The target is a KEOPS complex subunit from an unclassified Candidatus Bathyarchaeota archaeon.

Target sequence: MAEARIRLTYEDEATARAVHEAISPDNYQAPEGIDVEAEREGAMLRIRVKTRRLRSLLPTLDDLLACVQAAERALEAVEGRKI

Starting nanobody, numbered sequentially along the chain: DVQLVESGGGLVQAGGSLRVSCAASGRTVDDYNNGWFRQAPGKEREFVAAIYMLRDSTYYADSVKGRFTISRDSAKNTVYLQMNSLKPEDTAVYYCAAGLSFTINGPILDSDYDYWGQGTQVTVSS

Predicted structure:
């Protein structure tokens, strides 16, 4: 069992809320045997990734952070916001 | 479990250079995010440098940017902190740390790390 924790801090709550939604279960499907949980506190987002094997952790983190970056870029393109 | 042992501390004159090392055992340093913290007498422990296992990204405290370089050597299972242009205010006990937490767009905290070494003293004289 391995666990990674990610803390993301944004300029404002609206941005954190949009990124949180982008990685919600409705928009992001974790692979089998991997548990991804995300909680938002204002402009801060906490993500926990639990896996049975450490070997699965790095690829999962890579994919998840790519999703986060894609959401951030989409917000910049539509609203011109700085992330 | 990983065990961390720092070494290489000592006395150095201002403007000088020193490299401290963090030897890991039990697990490879490549399985963790690694960091260096320091604590001067009467002060709280503060972040110095981090290297993340993902893409080997590095981060530095503003007070050391451009002077300190964190790196690791997988073959020796060791993390390094190269300290150049040392100043008296760099005097502290330097601690090596390892963990599986990532901080993005915010301060890197000692609570992000699960394993710690005993520290090595660095003293910078005028």
């Amino acid at each position: 069992m391995a666990e990674a924790r990610i803390r993301l801090t944004y300029e404002d709550e609206a941005t954190a809320r949009a990124v949180h939604e982008a990685i919600s279960p409705d928009n992001y499907q974790a692979p089998e045997g991997i548990d991804v949980e995300a909680e938002r506190e204002g402009a801060m987002l906490r993500i926990r990734v639990k896996t049975r094997r450490l070997r699965s952790l790095l690829p999962t983190l890579d994919d998840l952070l790519a999703c986060v970056q894609a959401a951030e870029r989409a917000l910049e393109a539509v609203e011109g916001r700085k992330i | 479990d990983v065990q961390l042992v720092e070494s290489g501390g000592g006395l150095v004159q201002a403007g000088g250079s020193l490299r401290v090392s963090c030897a890991a055992s039990g697990r490879t340093v490549d399985d963790y995010n690694n960091g260096w913290f320091r604590q001067a007498p009467g002060k709280e422990r503060e972040f110095v440098a981090a290297i993340y296992m993902l893409r080997d990204s590095t981060y530095y405290a503003d007070s050391v940017k451009g002077r300190f370089t964190i790196s690791r050597d997988s073959a020796k299972n060791t993390v390094y902190l190269q300290m150049n242009s040392l100043k008296p205010e760099d005097t502290a006990v330097y601690y090596c740390a390892a963990g599986l937490s990532f901080t993005i767009n915010g301060p890197i905290l000692d609570s992000d790390y699960d394993y710690w070494g005993q520290g090595t003293q660095v003293t910078v004289s005028s």

The structures and binding effects described here, however plausible, are computed rather than measured.

What F102R+P107V does to predicted binding is weaken it, so the starting nanobody remains the template. In its CDR3, F102 pairs backbone to backbone with the target's strand at R5 and R7 and rests its ring on I6 and L61, while the P107 backbone hydrogen-bonds to R7. The mutant cannot be placed reliably on the target. A charge probably sits badly in that hydrophobic spot, though either substitution could be responsible.

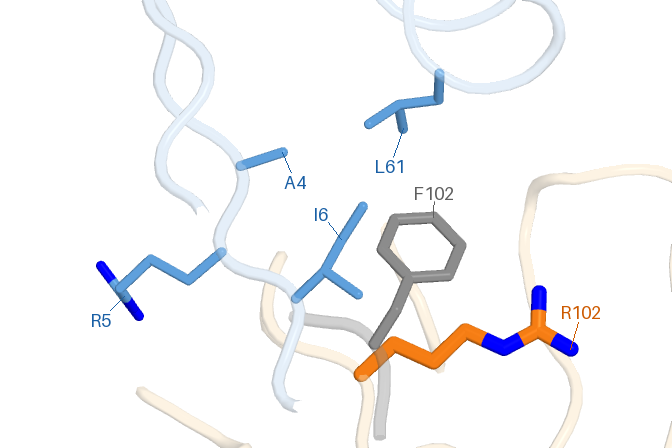
F102R near target A4, R5, I6 and L61, with the old side chain gray, the new one orange and target residues blue. These views use one predicted model apiece and draw its polar contacts as dashes; the text goes by what most predictions agree on, which may be fewer bonds.

The thing to know about N105H is that it greatly strengthens the modelled interaction, and this mutant becomes the template. Further along CDR3, the asparagine lies against the target's T9 and hydrogen-bonds to its backbone. Histidine instead reaches Y10 and the helix residue E72, touching both and hydrogen-bonding to the glutamate. A flat ring with polar nitrogens seems well suited to these aromatic and acidic neighbours.

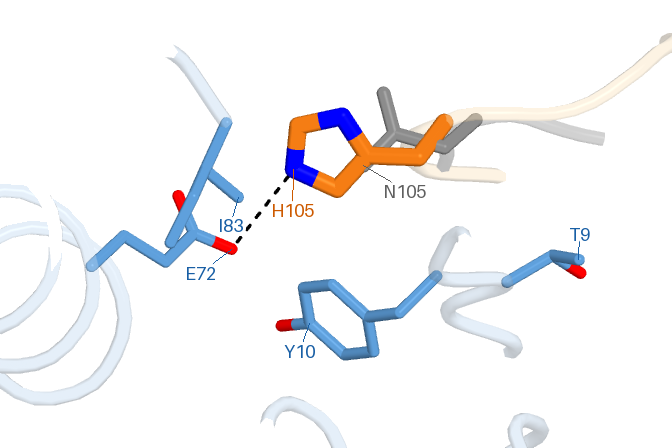
N105H with target T9, Y10, E72 and I83.

The F102T+T103F variant is one to drop, as it is predicted to bind far worse. It removes the ring that covers the target's I6 and L61 and puts one on the next residue, where T103 touches and hydrogen-bonds to target R7. No dependable pose emerges. Neighbouring side chains on a strand point opposite ways, so the new ring is unlikely to stand in for the old.

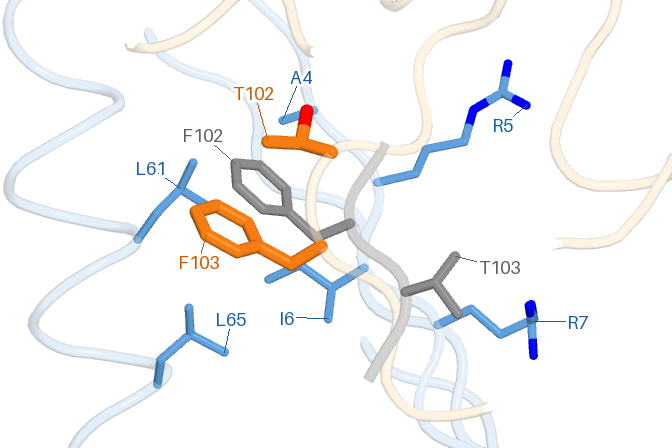
F102T+T103F with target R5, I6, R7 and L61.

What I104P does to predicted binding is weaken it severely. The binder's I104 lies against target L8 and makes backbone hydrogen bonds with R7 and T9. Proline keeps the L8 contact but loses those bonds, and over in CDR2 the binder's L54 comes away from target L61. With no amide hydrogen and a constrained backbone, proline presumably breaks the pairing of the two strands.

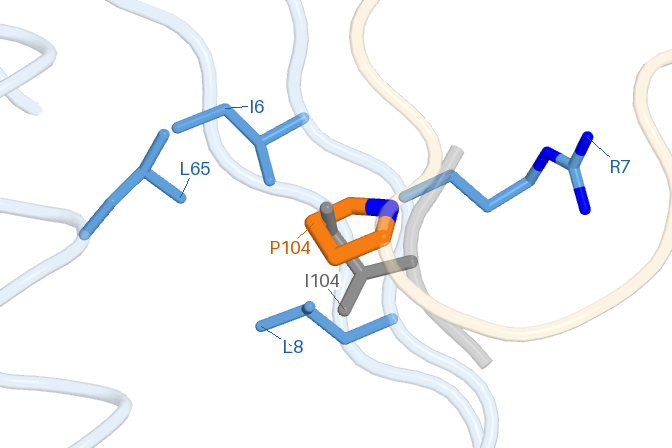
I104P with target I6, R7, L8 and L65.

The thing to know about R55Y is that it weakens the computed interaction, so the arginine stays. This CDR2 residue forms a salt bridge with D62 on a target helix. Tyrosine still hydrogen-bonds to D62, but a neutral hydroxyl is apparently a poorer partner for the carboxylate than a positive charge.

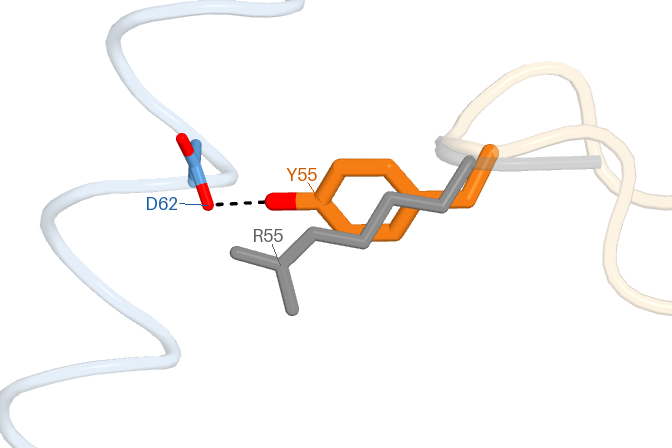
R55Y with target D62.

The D114R variant is also set aside, with weaker predicted binding. Late in CDR3, D114 forms a salt bridge with the target's R5. Arginine finds no lasting contact there, and the binder's S101 loses its own hydrogen bond to R5. The likely trouble is that an attraction has been replaced by two positive charges near one another.

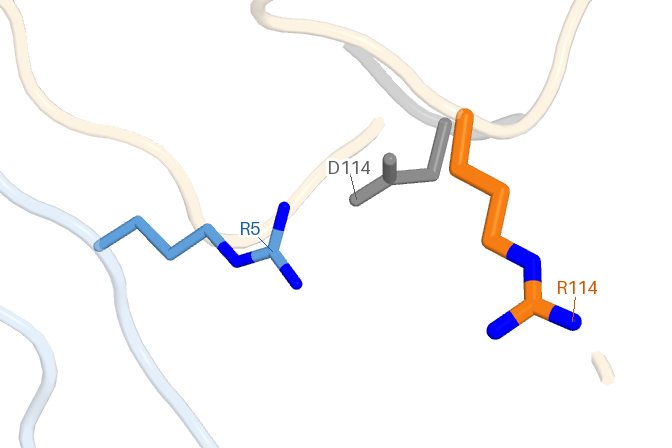
D114R with target R5.

What L100I+F102Q does to predicted binding is leave it about as it is, and the template is unchanged. Isoleucine keeps this CDR3 position's backbone bond to target R5 and adds contact with E3 and R5. Glutamine preserves the strand pairing but gives up the ring's contacts with I6 and L61. Meanwhile the binder's I104 picks up target I6 and L65, and S101 and D114 lose their bonds to R5. Gains and losses may cancel, but in this combination the ring at 102 is evidently dispensable.

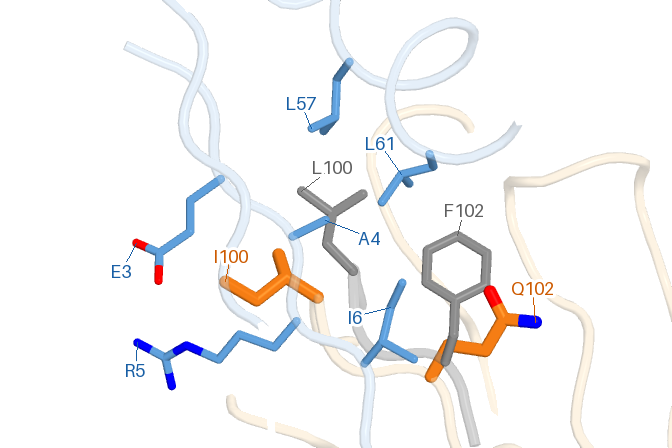
L100I+F102Q with target E3, R5, I6, L57 and L61.

The thing to know about F102D is that it sharply weakens the predicted interaction. The modelled complex is too uncertain to read contacts from, and here a single substitution is responsible. Since neutral glutamine is tolerated alongside L100I, losing the ring may be only part of the problem. Burying a carboxylate against the target's I6 and L61 is probably the greater cost.

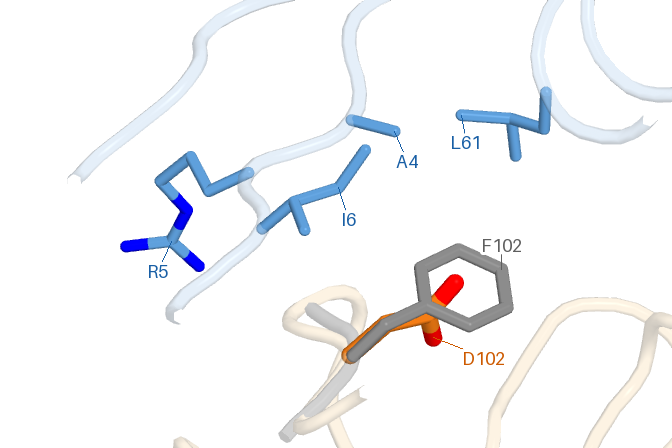
F102D with target A4, R5, I6 and L61.

The F102L+D112V variant is discarded, with far worse computed binding and no trustworthy pose. Leucine keeps position 102 hydrophobic, though smaller and differently shaped, while valine removes the salt bridge between CDR3's D112 and target R7. Losing that charge pair could matter a good deal, but the two effects cannot be separated.

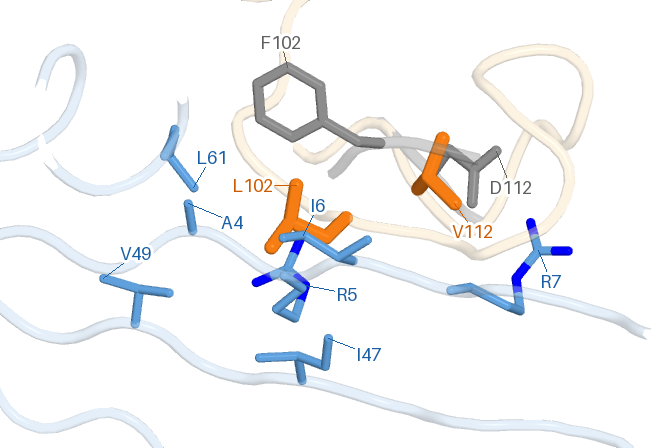
F102L+D112V laid onto the template's pose, with target R5, I6, R7 and L61.

What S101W+L109Q does to predicted binding is weaken it greatly. Tryptophan trades the serine's hydrogen bond to target R5 for contact along R5, I6 and R7, and the binder's F102 gains A4. However, glutamine only grazes R7, where CDR3's L109 sits snugly, and the salt bridge from the binder's D114 to R5 disappears. The bulky ring may disturb the arginines and their partners, although the glutamine could share the blame.

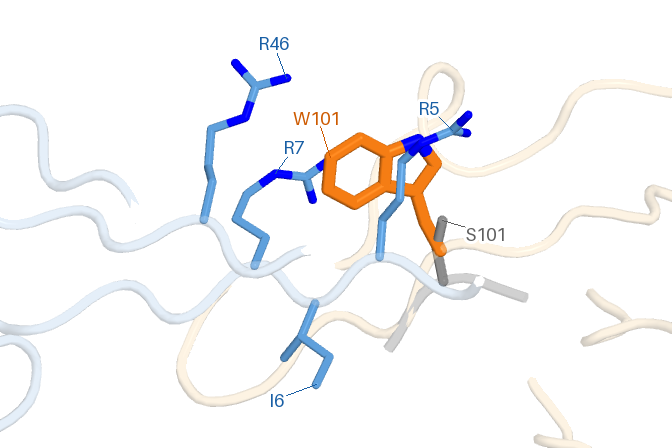
S101W with target R5, I6, R7 and R46.

The thing to know about L100I+T103V is that it strengthens the predicted interaction by a wide margin, making this mutant the template. I100 keeps its backbone bond to target R5 and now lies against E3, A4 and R5. Valine gives up the threonine's hydrogen bond to R7 but still rests on it. The binder's F102 gains A4, while its L54 loses L61, S101 its bond to R5 and L109 its contact with R7. These contacts hardly explain so large a gain. Both new residues are hydrophobic and beta-branched, which may favor a well-paired strand, but neither is tested alone.

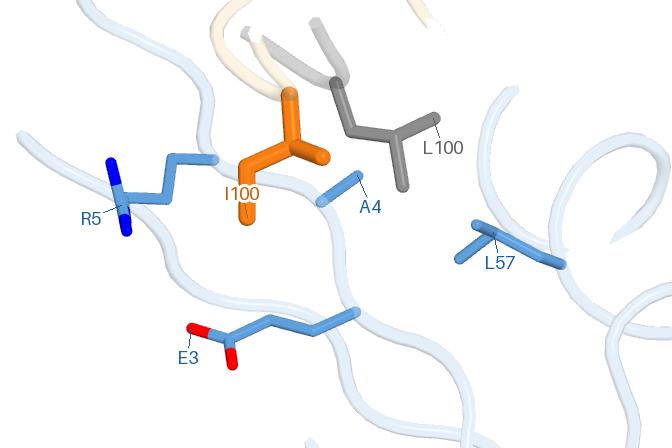
L100I with target E3, A4, R5 and L57.

The S101T+I104W variant is a keeper, predicted to bind better, and takes over as the template. Threonine settles against target R5, which the serine only brushes. Where isoleucine touches L8, tryptophan spans I6 and L8 on the target's strand and L61, L64, L65 and V68 on its helix, keeping the backbone bond to R7 though not to T9. The binder's L54 regains L61 and H105 gains I83, while F102 loses I6 and H105 its bond to E72. Filling the hydrophobic groove between strand and helix is the likeliest source of the gain, though threonine may contribute.

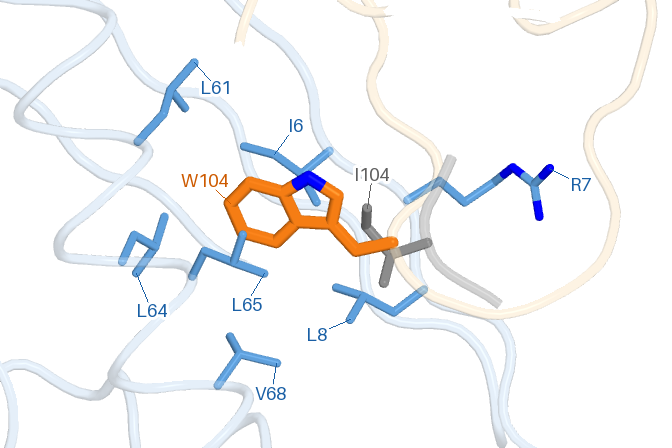
I104W with target I6, L8, L61, L64, L65 and V68.

What R55W+I100P does to predicted binding is weaken it drastically, leaving no credible pose. Tryptophan cannot make the salt bridge to target D62, and proline is likely to disrupt the backbone pairing with R5. Each resembles an earlier loss, tyrosine at 55 and proline at 104, so both may do harm.

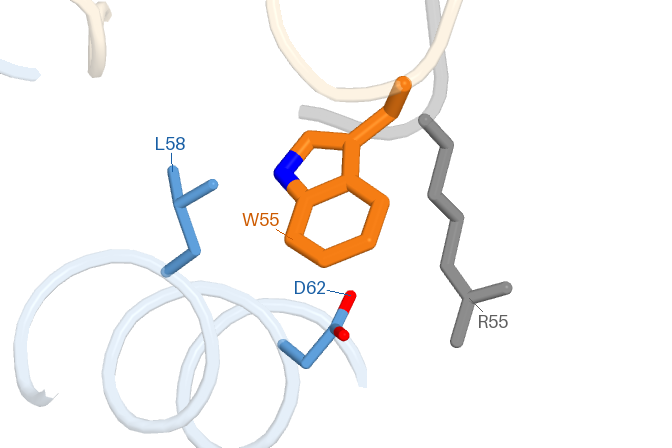
R55W laid onto the template's pose, with target L58 and D62.

The thing to know about I100Y+H105L is that it leaves the modelled interaction much weaker. Tyrosine keeps the backbone bond to target R5 but loses the isoleucine's contacts with E3 and R5. Leucine retains the histidine's backbone bond to T9 and its contacts with L8 and Y10, but touches T9 instead of I83. The binder's R55 gains target L58, yet its M53, L54 and W104 lose L58, L61 and V68 respectively. Altering both ends of the paired strand seems to loosen the fit against the helix.

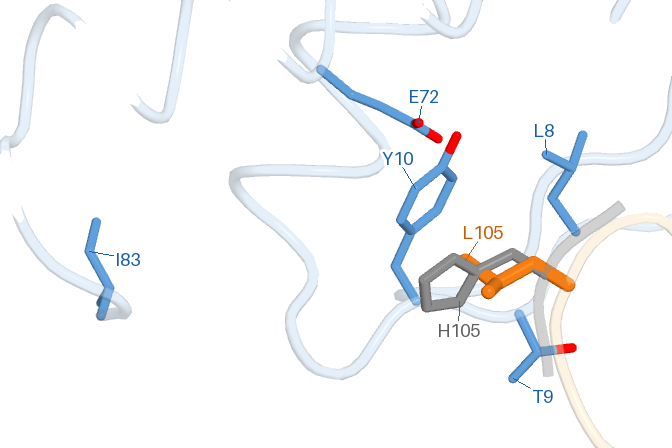
H105L with target L8, T9, Y10, E72 and I83.

The L54Y+I100V variant is rejected too, its predicted binding far worse. The binder's L54 sits on target L58 and L61. Tyrosine keeps L58 but exchanges L61 for contact and a hydrogen bond with D62, and the binder's M53 slips off L58. Valine, a carbon shorter than isoleucine, keeps the backbone bond to R5 but no longer lies against E3 and R5. A new hydrogen bond apparently cannot repay the close contacts lost at the two sites.

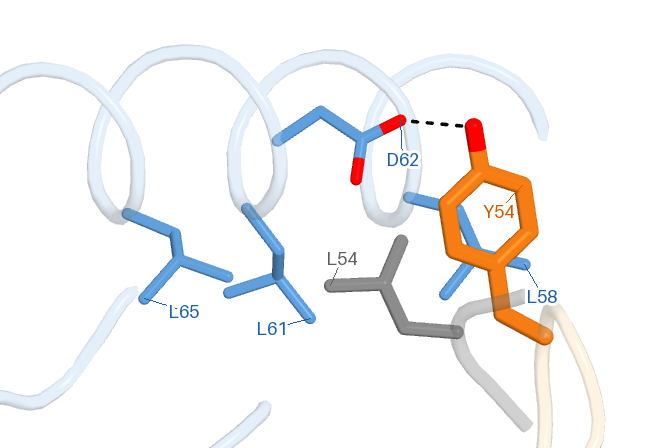
L54Y with target L58, L61, D62 and L65.

What H105D does to predicted binding is weaken it substantially. Aspartate keeps the backbone bond to target T9 and the contacts with L8 and Y10, but loses I83 and brings a negative charge close to E72. The binder's L54 also loses L61, and W104 loses V68. Repulsion from E72 is the natural explanation, and may account for the looser fit along the helix.

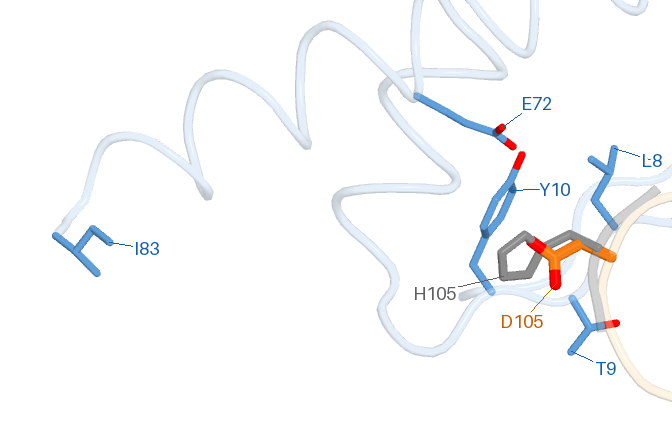
H105D with target L8, T9, Y10, E72 and I83.

The best design overall carries L100I+S101T+T103V+I104W+N105H. It has a confidently modelled interface and is predicted to bind far better than the starting nanobody.

Final sequence: DVQLVESGGGLVQAGGSLRVSCAASGRTVDDYNNGWFRQAPGKEREFVAAIYMLRDSTYYADSVKGRFTISRDSAKNTVYLQMNSLKPEDTAVYYCAAGITFVWHGPILDSDYDYWGQGTQVTVSS

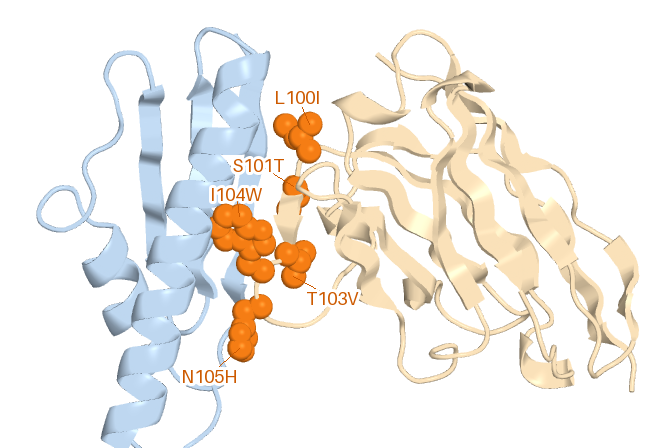
The whole final complex, with the target pale blue, the binder pale orange and side chains that differ from the start as orange spheres.

The predictions favor a binder whose CDR3, from 100 to 105, runs alongside the target's strand and hydrogen-bonds to the backbone of R5, R7 and T9. Proline does badly at both places tried in this stretch. The best combination has beta-branched residues at 100, 101 and 103, namely isoleucine, threonine and valine, while mutants with tyrosine or valine at 100, or large rings at 101 or 103, fare poorly, always alongside a second substitution.

Facing the target's hydrophobic groove, the preference is for tryptophan at 104 and phenylalanine at 102. Glutamine at 102 is tolerated together with L100I, but charge there is best avoided. Histidine is favored at 105, beside target Y10 and I83, and an acid so near E72 is not.

Around this core, the models favor keeping the binder's M53 and L54 against the helix leucines, R55 opposite target D62, and D112 opposite target R7, with no positive charge at 114 near target R5. An extra hydrogen bond or contact is a poor guide by itself: the better predictions come when strand pairing, hydrophobic fit and complementary charge hold together.